Scientist: The target is a bacterial DUF5666 domain-containing protein: MRILINCLTLLGLITHVMNADAHHSFAAEFSYELFGTKEGEVVEVHYVNPHTRVFIAVTNENGEKEIWDAQTHAVTTLLRAGWRRDTLKVGERITLQGNLGLENSRKLWIRTMTLENGTVITPDS

The starting design is a 68-residue minibinder: DEEFVMEVYEKYSEESLREAIARMERDYEERENNPDLPGGEASFYKSPEDYRDDIRYAREVLERKEAA

What is the site like?

Colleague: The target offers aromatic residues such as Phe26, Tyr32, Tyr47 and Trp83, polar ones such as Asn49, His73 and Thr77, and several arginines. All structures and outcomes here are computed, and none has been tested experimentally.

Scientist: The first trial makes p.Phe4Trp, p.Tyr9Phe and p.Lys46Asp in the binder. What happens?

Colleague: The starting design has no reliable placement, so its contacts are unknown. Predicted affinity increases, and this variant becomes the reference, the design we build on and compare against. Trp4 nestles against target Tyr47, Val75, Leu79, Trp83, Arg84 and Arg85. Phe9 meets target Asn49, and Asp46 hydrogen-bonds to target His73 and Thr77. Both packing and polar pairing may contribute.

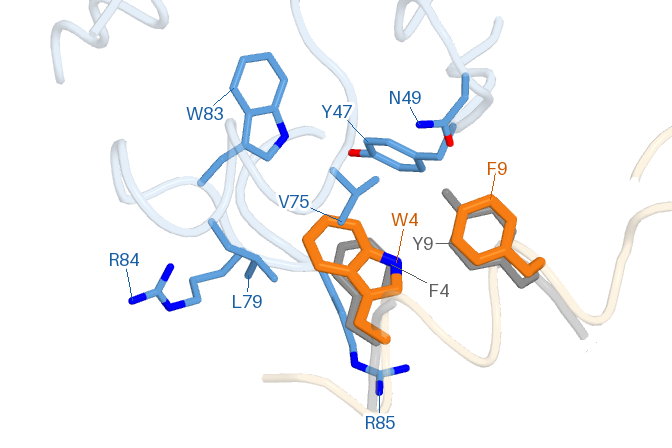
Substitutions p.Phe4Trp and p.Tyr9Phe near target Tyr47, Asn49 and Trp83, with old side chains gray, new ones orange and target residues blue. In every panel, a dashed line is a polar contact in that particular model; only those that persist from model to model count as bonds in the text.

Scientist: What about p.Trp4Phe, p.Glu41Leu and p.Glu49Trp?

Colleague: Trp4 occupies that patch, Glu41 hydrogen-bonds to target Tyr32, and Glu49 forms a salt bridge with target Arg80. The variant is far less likely to bind, by the model. It has no dependable pose, and the three effects cannot be separated.

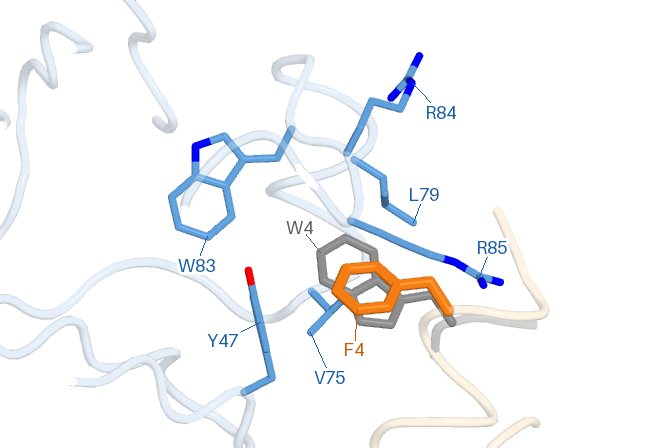
Substitution p.Trp4Phe beside target Tyr47, Leu79 and Trp83.

Scientist: And p.Arg23Val, p.Ser43Lys and p.Tyr45Trp?

Colleague: Arg23 rests on target Pro50, Ser43 hydrogen-bonds to target His73 and Arg111, and Tyr45 grazes His73. Predicted affinity is about unchanged, so the reference stays. Val23 has no stable partner, Lys43 brings positive charge near Arg111, and Trp45 lies against target His24. Gains and losses may cancel.

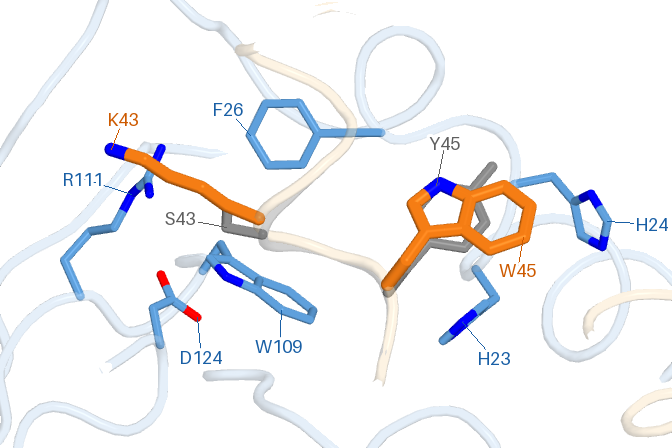
Substitutions p.Tyr45Trp and p.Ser43Lys near target His24 and Arg111.

Scientist: What does p.Asp50Ala do?

Colleague: Asp50, in helix 4, touches target Thr76, hydrogen-bonds to Thr77 and pairs with Arg80. The modelled interaction holds roughly steady, and the reference stands. Ala50 only brushes those residues, so the aspartate's bonds apparently add little net benefit.

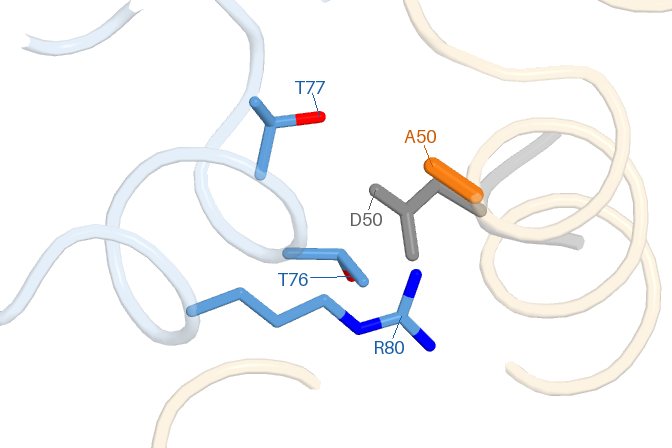
Substitution p.Asp50Ala facing target Thr76, Thr77 and Arg80.

Scientist: And p.Asp46Trp?

Colleague: Asp46 reaches from a loop to target His73 and Thr77. This substitution is computed to be unfavorable. Trp46 leans on target Ala74 and Thr77 without those hydrogen bonds, and binder Glu41 and Ser43 lose theirs too. Its bulk probably disturbs a polar network.

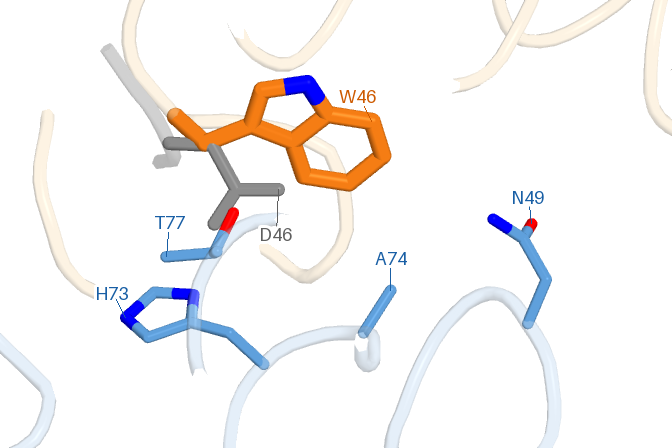
Substitution p.Asp46Trp near target His73, Ala74 and Thr77.

Scientist: How about p.Met24Tyr, p.Glu41Phe and p.Asp46His?

Colleague: Met24 touches target Asn49, while Glu41 and Asp46 supply the hydrogen bonds described. Predicted affinity decreases sharply, and no convincing pose remains. Trading two carboxylates for rings may be responsible, though Tyr24 could contribute.

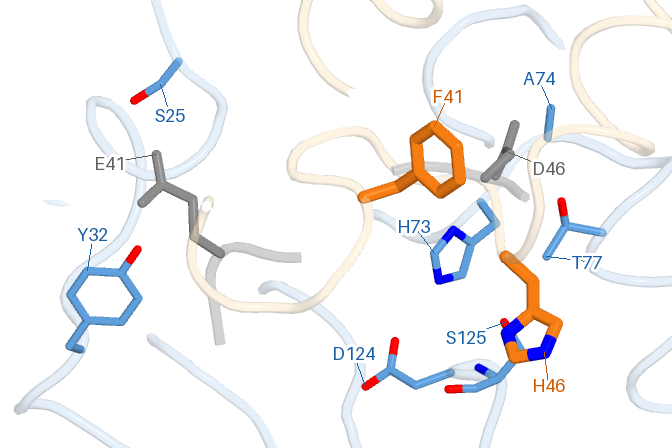
Substitutions p.Asp46His and p.Glu41Phe, laid onto the earlier pose, near target Tyr32, His73 and Thr77.

Scientist: What about p.Ala20Leu with p.Arg23Gln?

Colleague: In helix 2, Ala20 has no lasting contact and Arg23 rests on target Pro50. The modelled interaction gets stronger, making this the reference. Leu20 reaches target Asn49, and Gln23 hydrogen-bonds to target His24. Either new contact could explain it.

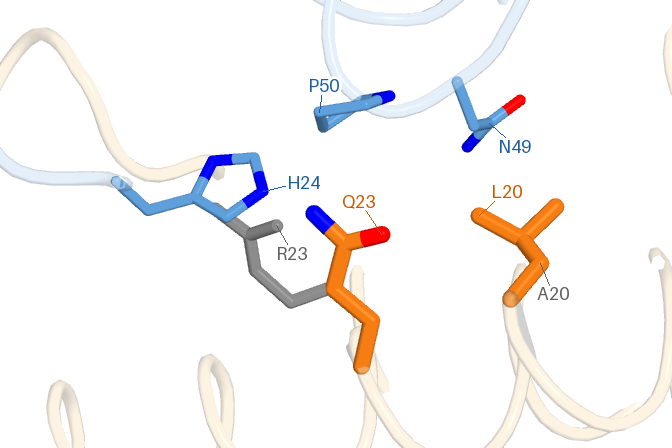
Substitutions p.Arg23Gln and p.Ala20Leu near target His24, Asn49 and Pro50, with the old binder laid onto the new pose.

Scientist: And p.Leu20Tyr with p.Asp46His?

Colleague: Leu20 covers target Asn49, and Asp46 still bonds to target His73 and Thr77. This is expected to be a weaker binder. Tyr20 adds contact with target Pro50, but His46 merely lies against target Ala74, and binder Asp54 loses its hydrogen bond to Asn49. The missing polar bonds are a plausible cause.

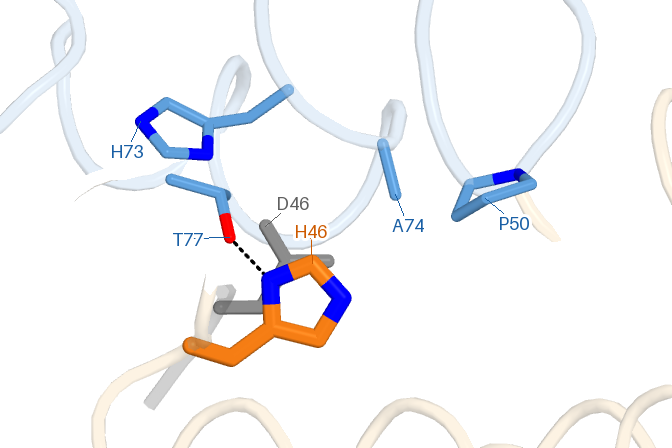
Substitution p.Asp46His near target His73, Ala74 and Thr77.

Scientist: What comes of p.Trp4Asp, p.Gly40Phe and p.Glu41Tyr?

Colleague: Trp4 sits in its patch, Gly40 skims target Phe26, Tyr32 and Arg111, and Glu41 bonds to Tyr32 and the Phe26 backbone. The combination is computed to be strongly unfavorable, with no trustworthy placement. A charge in a largely hydrophobic patch and crowding by two rings could both hurt.

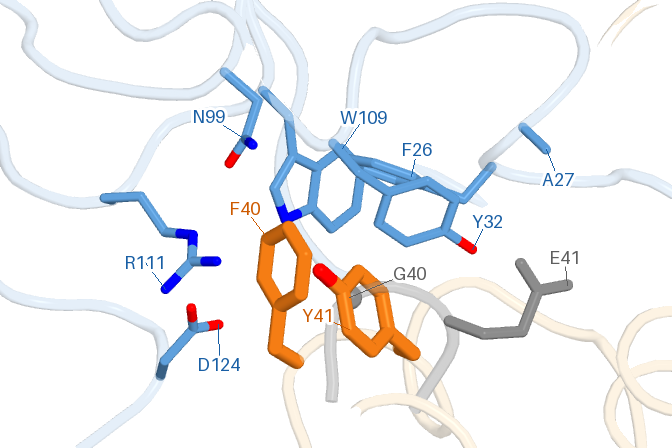
Substitutions p.Glu41Tyr and p.Gly40Phe near target Phe26, Tyr32 and Arg111.

Scientist: And p.Arg18Ile?

Colleague: Arg18, in helix 2, has no regular target partner. Predicted affinity stays about level, and the reference is kept. Ile18 finds no partner either, which probably explains the indifference.

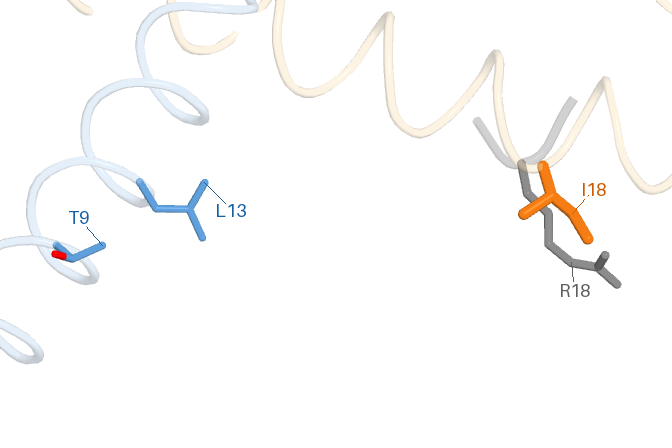
Substitution p.Arg18Ile with target Thr9 and Leu13.

Scientist: What about p.Arg18Ala with p.Gln23Arg?

Colleague: Of the two old residues, only Gln23 engages the target, at His24. The modelled interaction gets weaker. Neither replacement makes a persistent contact. Since position 18 tolerates isoleucine, the lost hydrogen bond is the likelier cause, though it is not isolated.

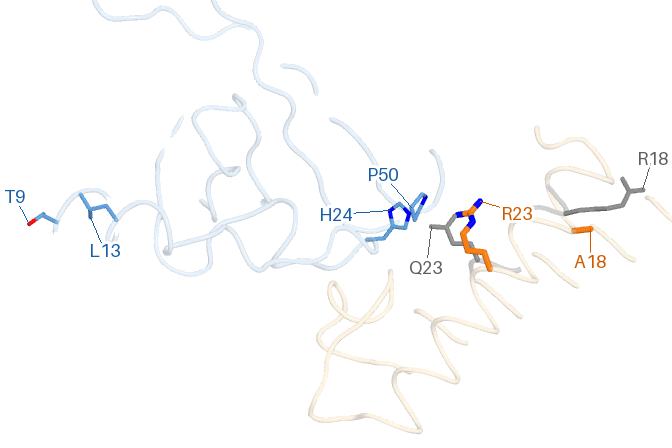
Substitutions p.Gln23Arg and p.Arg18Ala with target Thr9, Leu13, His24 and Pro50.

Scientist: And p.Trp4Met with p.Tyr12Gln?

Colleague: Trp4 covers its patch, and Tyr12 hydrogen-bonds to the backbone of target Asn49. The variant is expected to be a much weaker binder and cannot be placed with confidence. Methionine may lack the broad surface needed, but each removal of Trp4 has come with other substitutions.

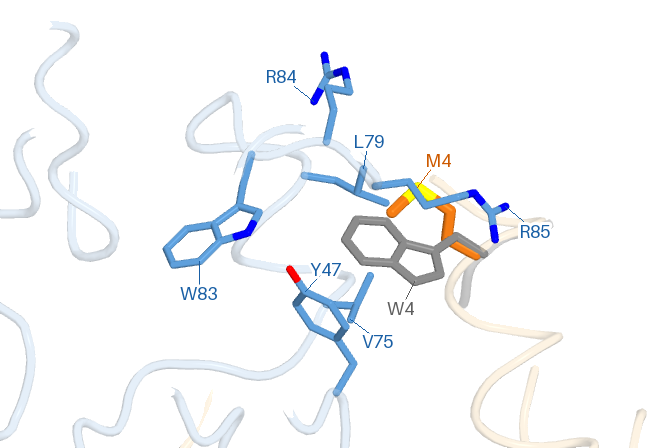
Substitution p.Trp4Met, laid onto the earlier pose, beside target Tyr47, Val75 and Leu79.

Scientist: How do p.Glu7Asp and p.Glu41Met fare?

Colleague: Glu7 pairs with target Arg85, and Glu41 bonds to target Phe26 and Tyr32. Predicted affinity decreases. Asp7 keeps the salt bridge, while Met41 touches target Phe26, Tyr32 and Arg111 without hydrogen bonds. This suggests that packing cannot replace the carboxylate at 41.

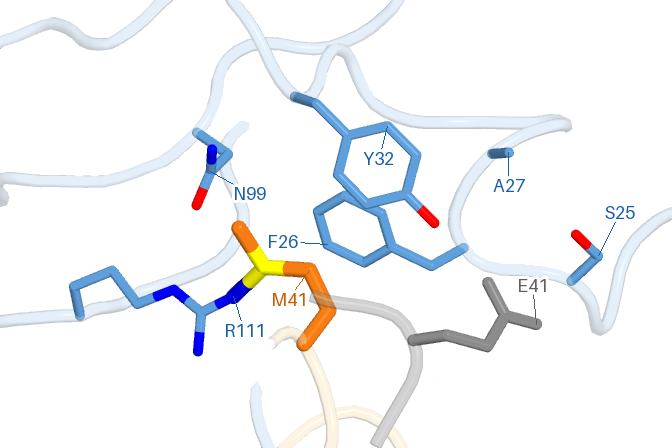
Substitution p.Glu41Met near target Phe26, Tyr32 and Arg111.

Scientist: And p.Gly40Ala?

Colleague: Gly40, in helix 3, only skims target Phe26, Tyr32 and Arg111. The variant is more likely to bind, by the model, and becomes the reference. Ala40 settles against both rings. Its methyl probably fills a small gap and may also steady the helix.

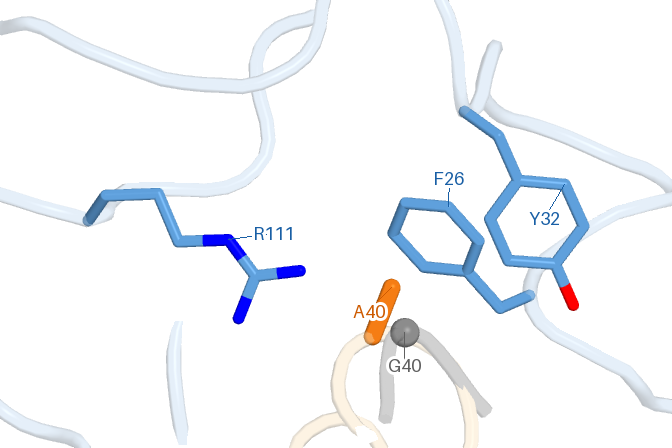
Substitution p.Gly40Ala beside target Phe26, Tyr32 and Arg111.

Scientist: What does p.Phe44Ile do?

Colleague: Phe44 lies among target Ser25, Phe26, Phe30, His51 and Trp109. The modelled interaction gets weaker. Ile44 retains a backbone hydrogen bond to His51 but no longer packs against it or Phe30, and binder Glu41 lets go of Phe26. The smaller, branched side chain likely underfills this aromatic pocket.

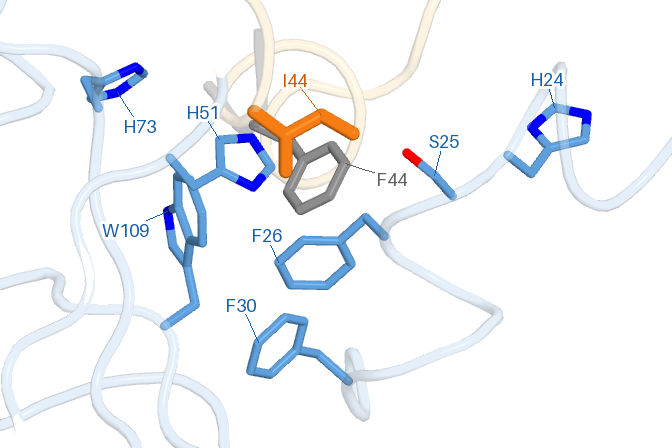
Substitution p.Phe44Ile among target Phe26, Phe30, His51 and Trp109.

Scientist: And p.Gly39Pro with p.Asp53Ile?

Colleague: Gly39 has no stable contact, while Asp53 forms a salt bridge with target Arg80. The pair is computed to be favorable and joins the reference. Ile53 rests on target Thr76 and binder Trp4 regains target Trp83, although binder Glu49 also loses its Arg80 bridge. Pro39 has no partner but may stiffen the start of helix 3. Either substitution could be responsible.

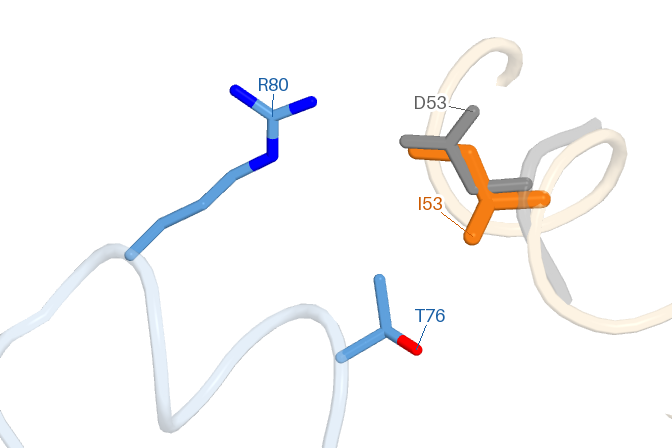
Substitution p.Asp53Ile near target Thr76 and Arg80.

Scientist: What about p.Asp36Asn?

Colleague: Asp36 sits in a loop with no consistent target contact. Predicted affinity decreases. Asn36 has no partner either, yet binder Asp1 loses its bridge to target Arg85, and binder Glu41 leaves target Ser25. Local contacts do not explain this.

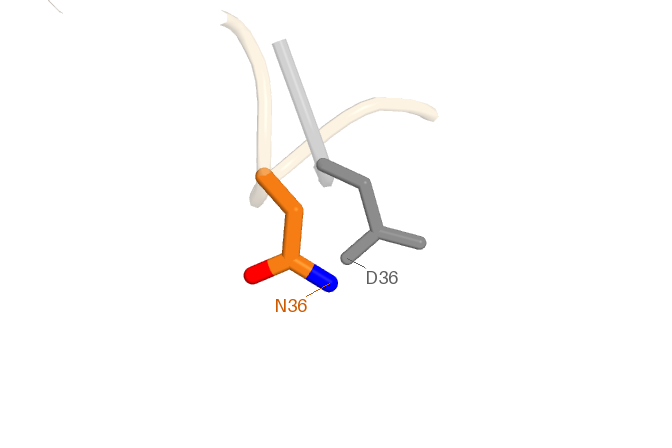
Substitution p.Asp36Asn, with no target residue close enough to draw.

Scientist: Which design is best overall?

Colleague: The one carrying p.Phe4Trp, p.Tyr9Phe, p.Ala20Leu, p.Arg23Gln, p.Gly39Pro, p.Gly40Ala, p.Lys46Asp and p.Asp53Ile. It has a confidently modelled interface and is expected to be a far stronger binder than the start. Its sequence is: DEEWVMEVFEKYSEESLRELIAQMERDYEERENNPDLPPAEASFYDSPEDYRIDIRYAREVLERKEAA

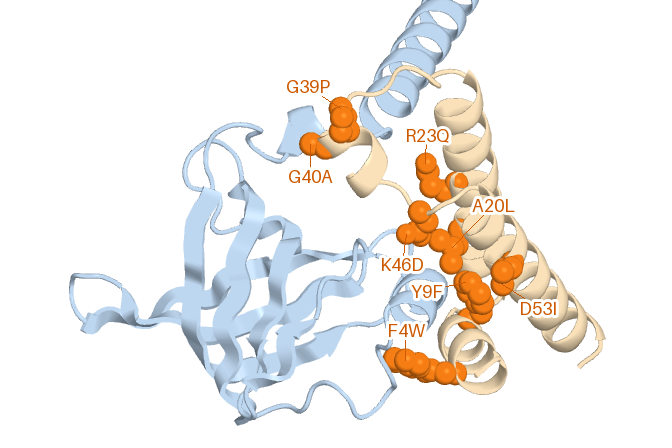
The final complex, with the target pale blue, the binder pale orange and side chains that differ from the start as orange spheres.

Scientist: So what does this target want from a binder?

Colleague: The predictions favor two aromatic anchors: Phe44 among the target's rings and, on evidence from combined substitutions, Trp4 beside target Tyr47 and Leu79. They favor hydrogen-bonding carboxylates too, with Glu41 facing target Tyr32 and the Phe26 and Ala27 backbone, and Asp46 facing target His73 and Thr77. A small alanine suits binder position 40. Hydrophobic Phe9 and Leu20 near target Asn49, and Ile53 near target Thr76, appear helpful, though none is isolated.

Avoid shrinking the anchors or replacing those carboxylates with rings or hydrophobic side chains. Individual salt bridges to target Arg80 look dispensable, whereas a binder residue away from the interface, such as Asp36, may still matter.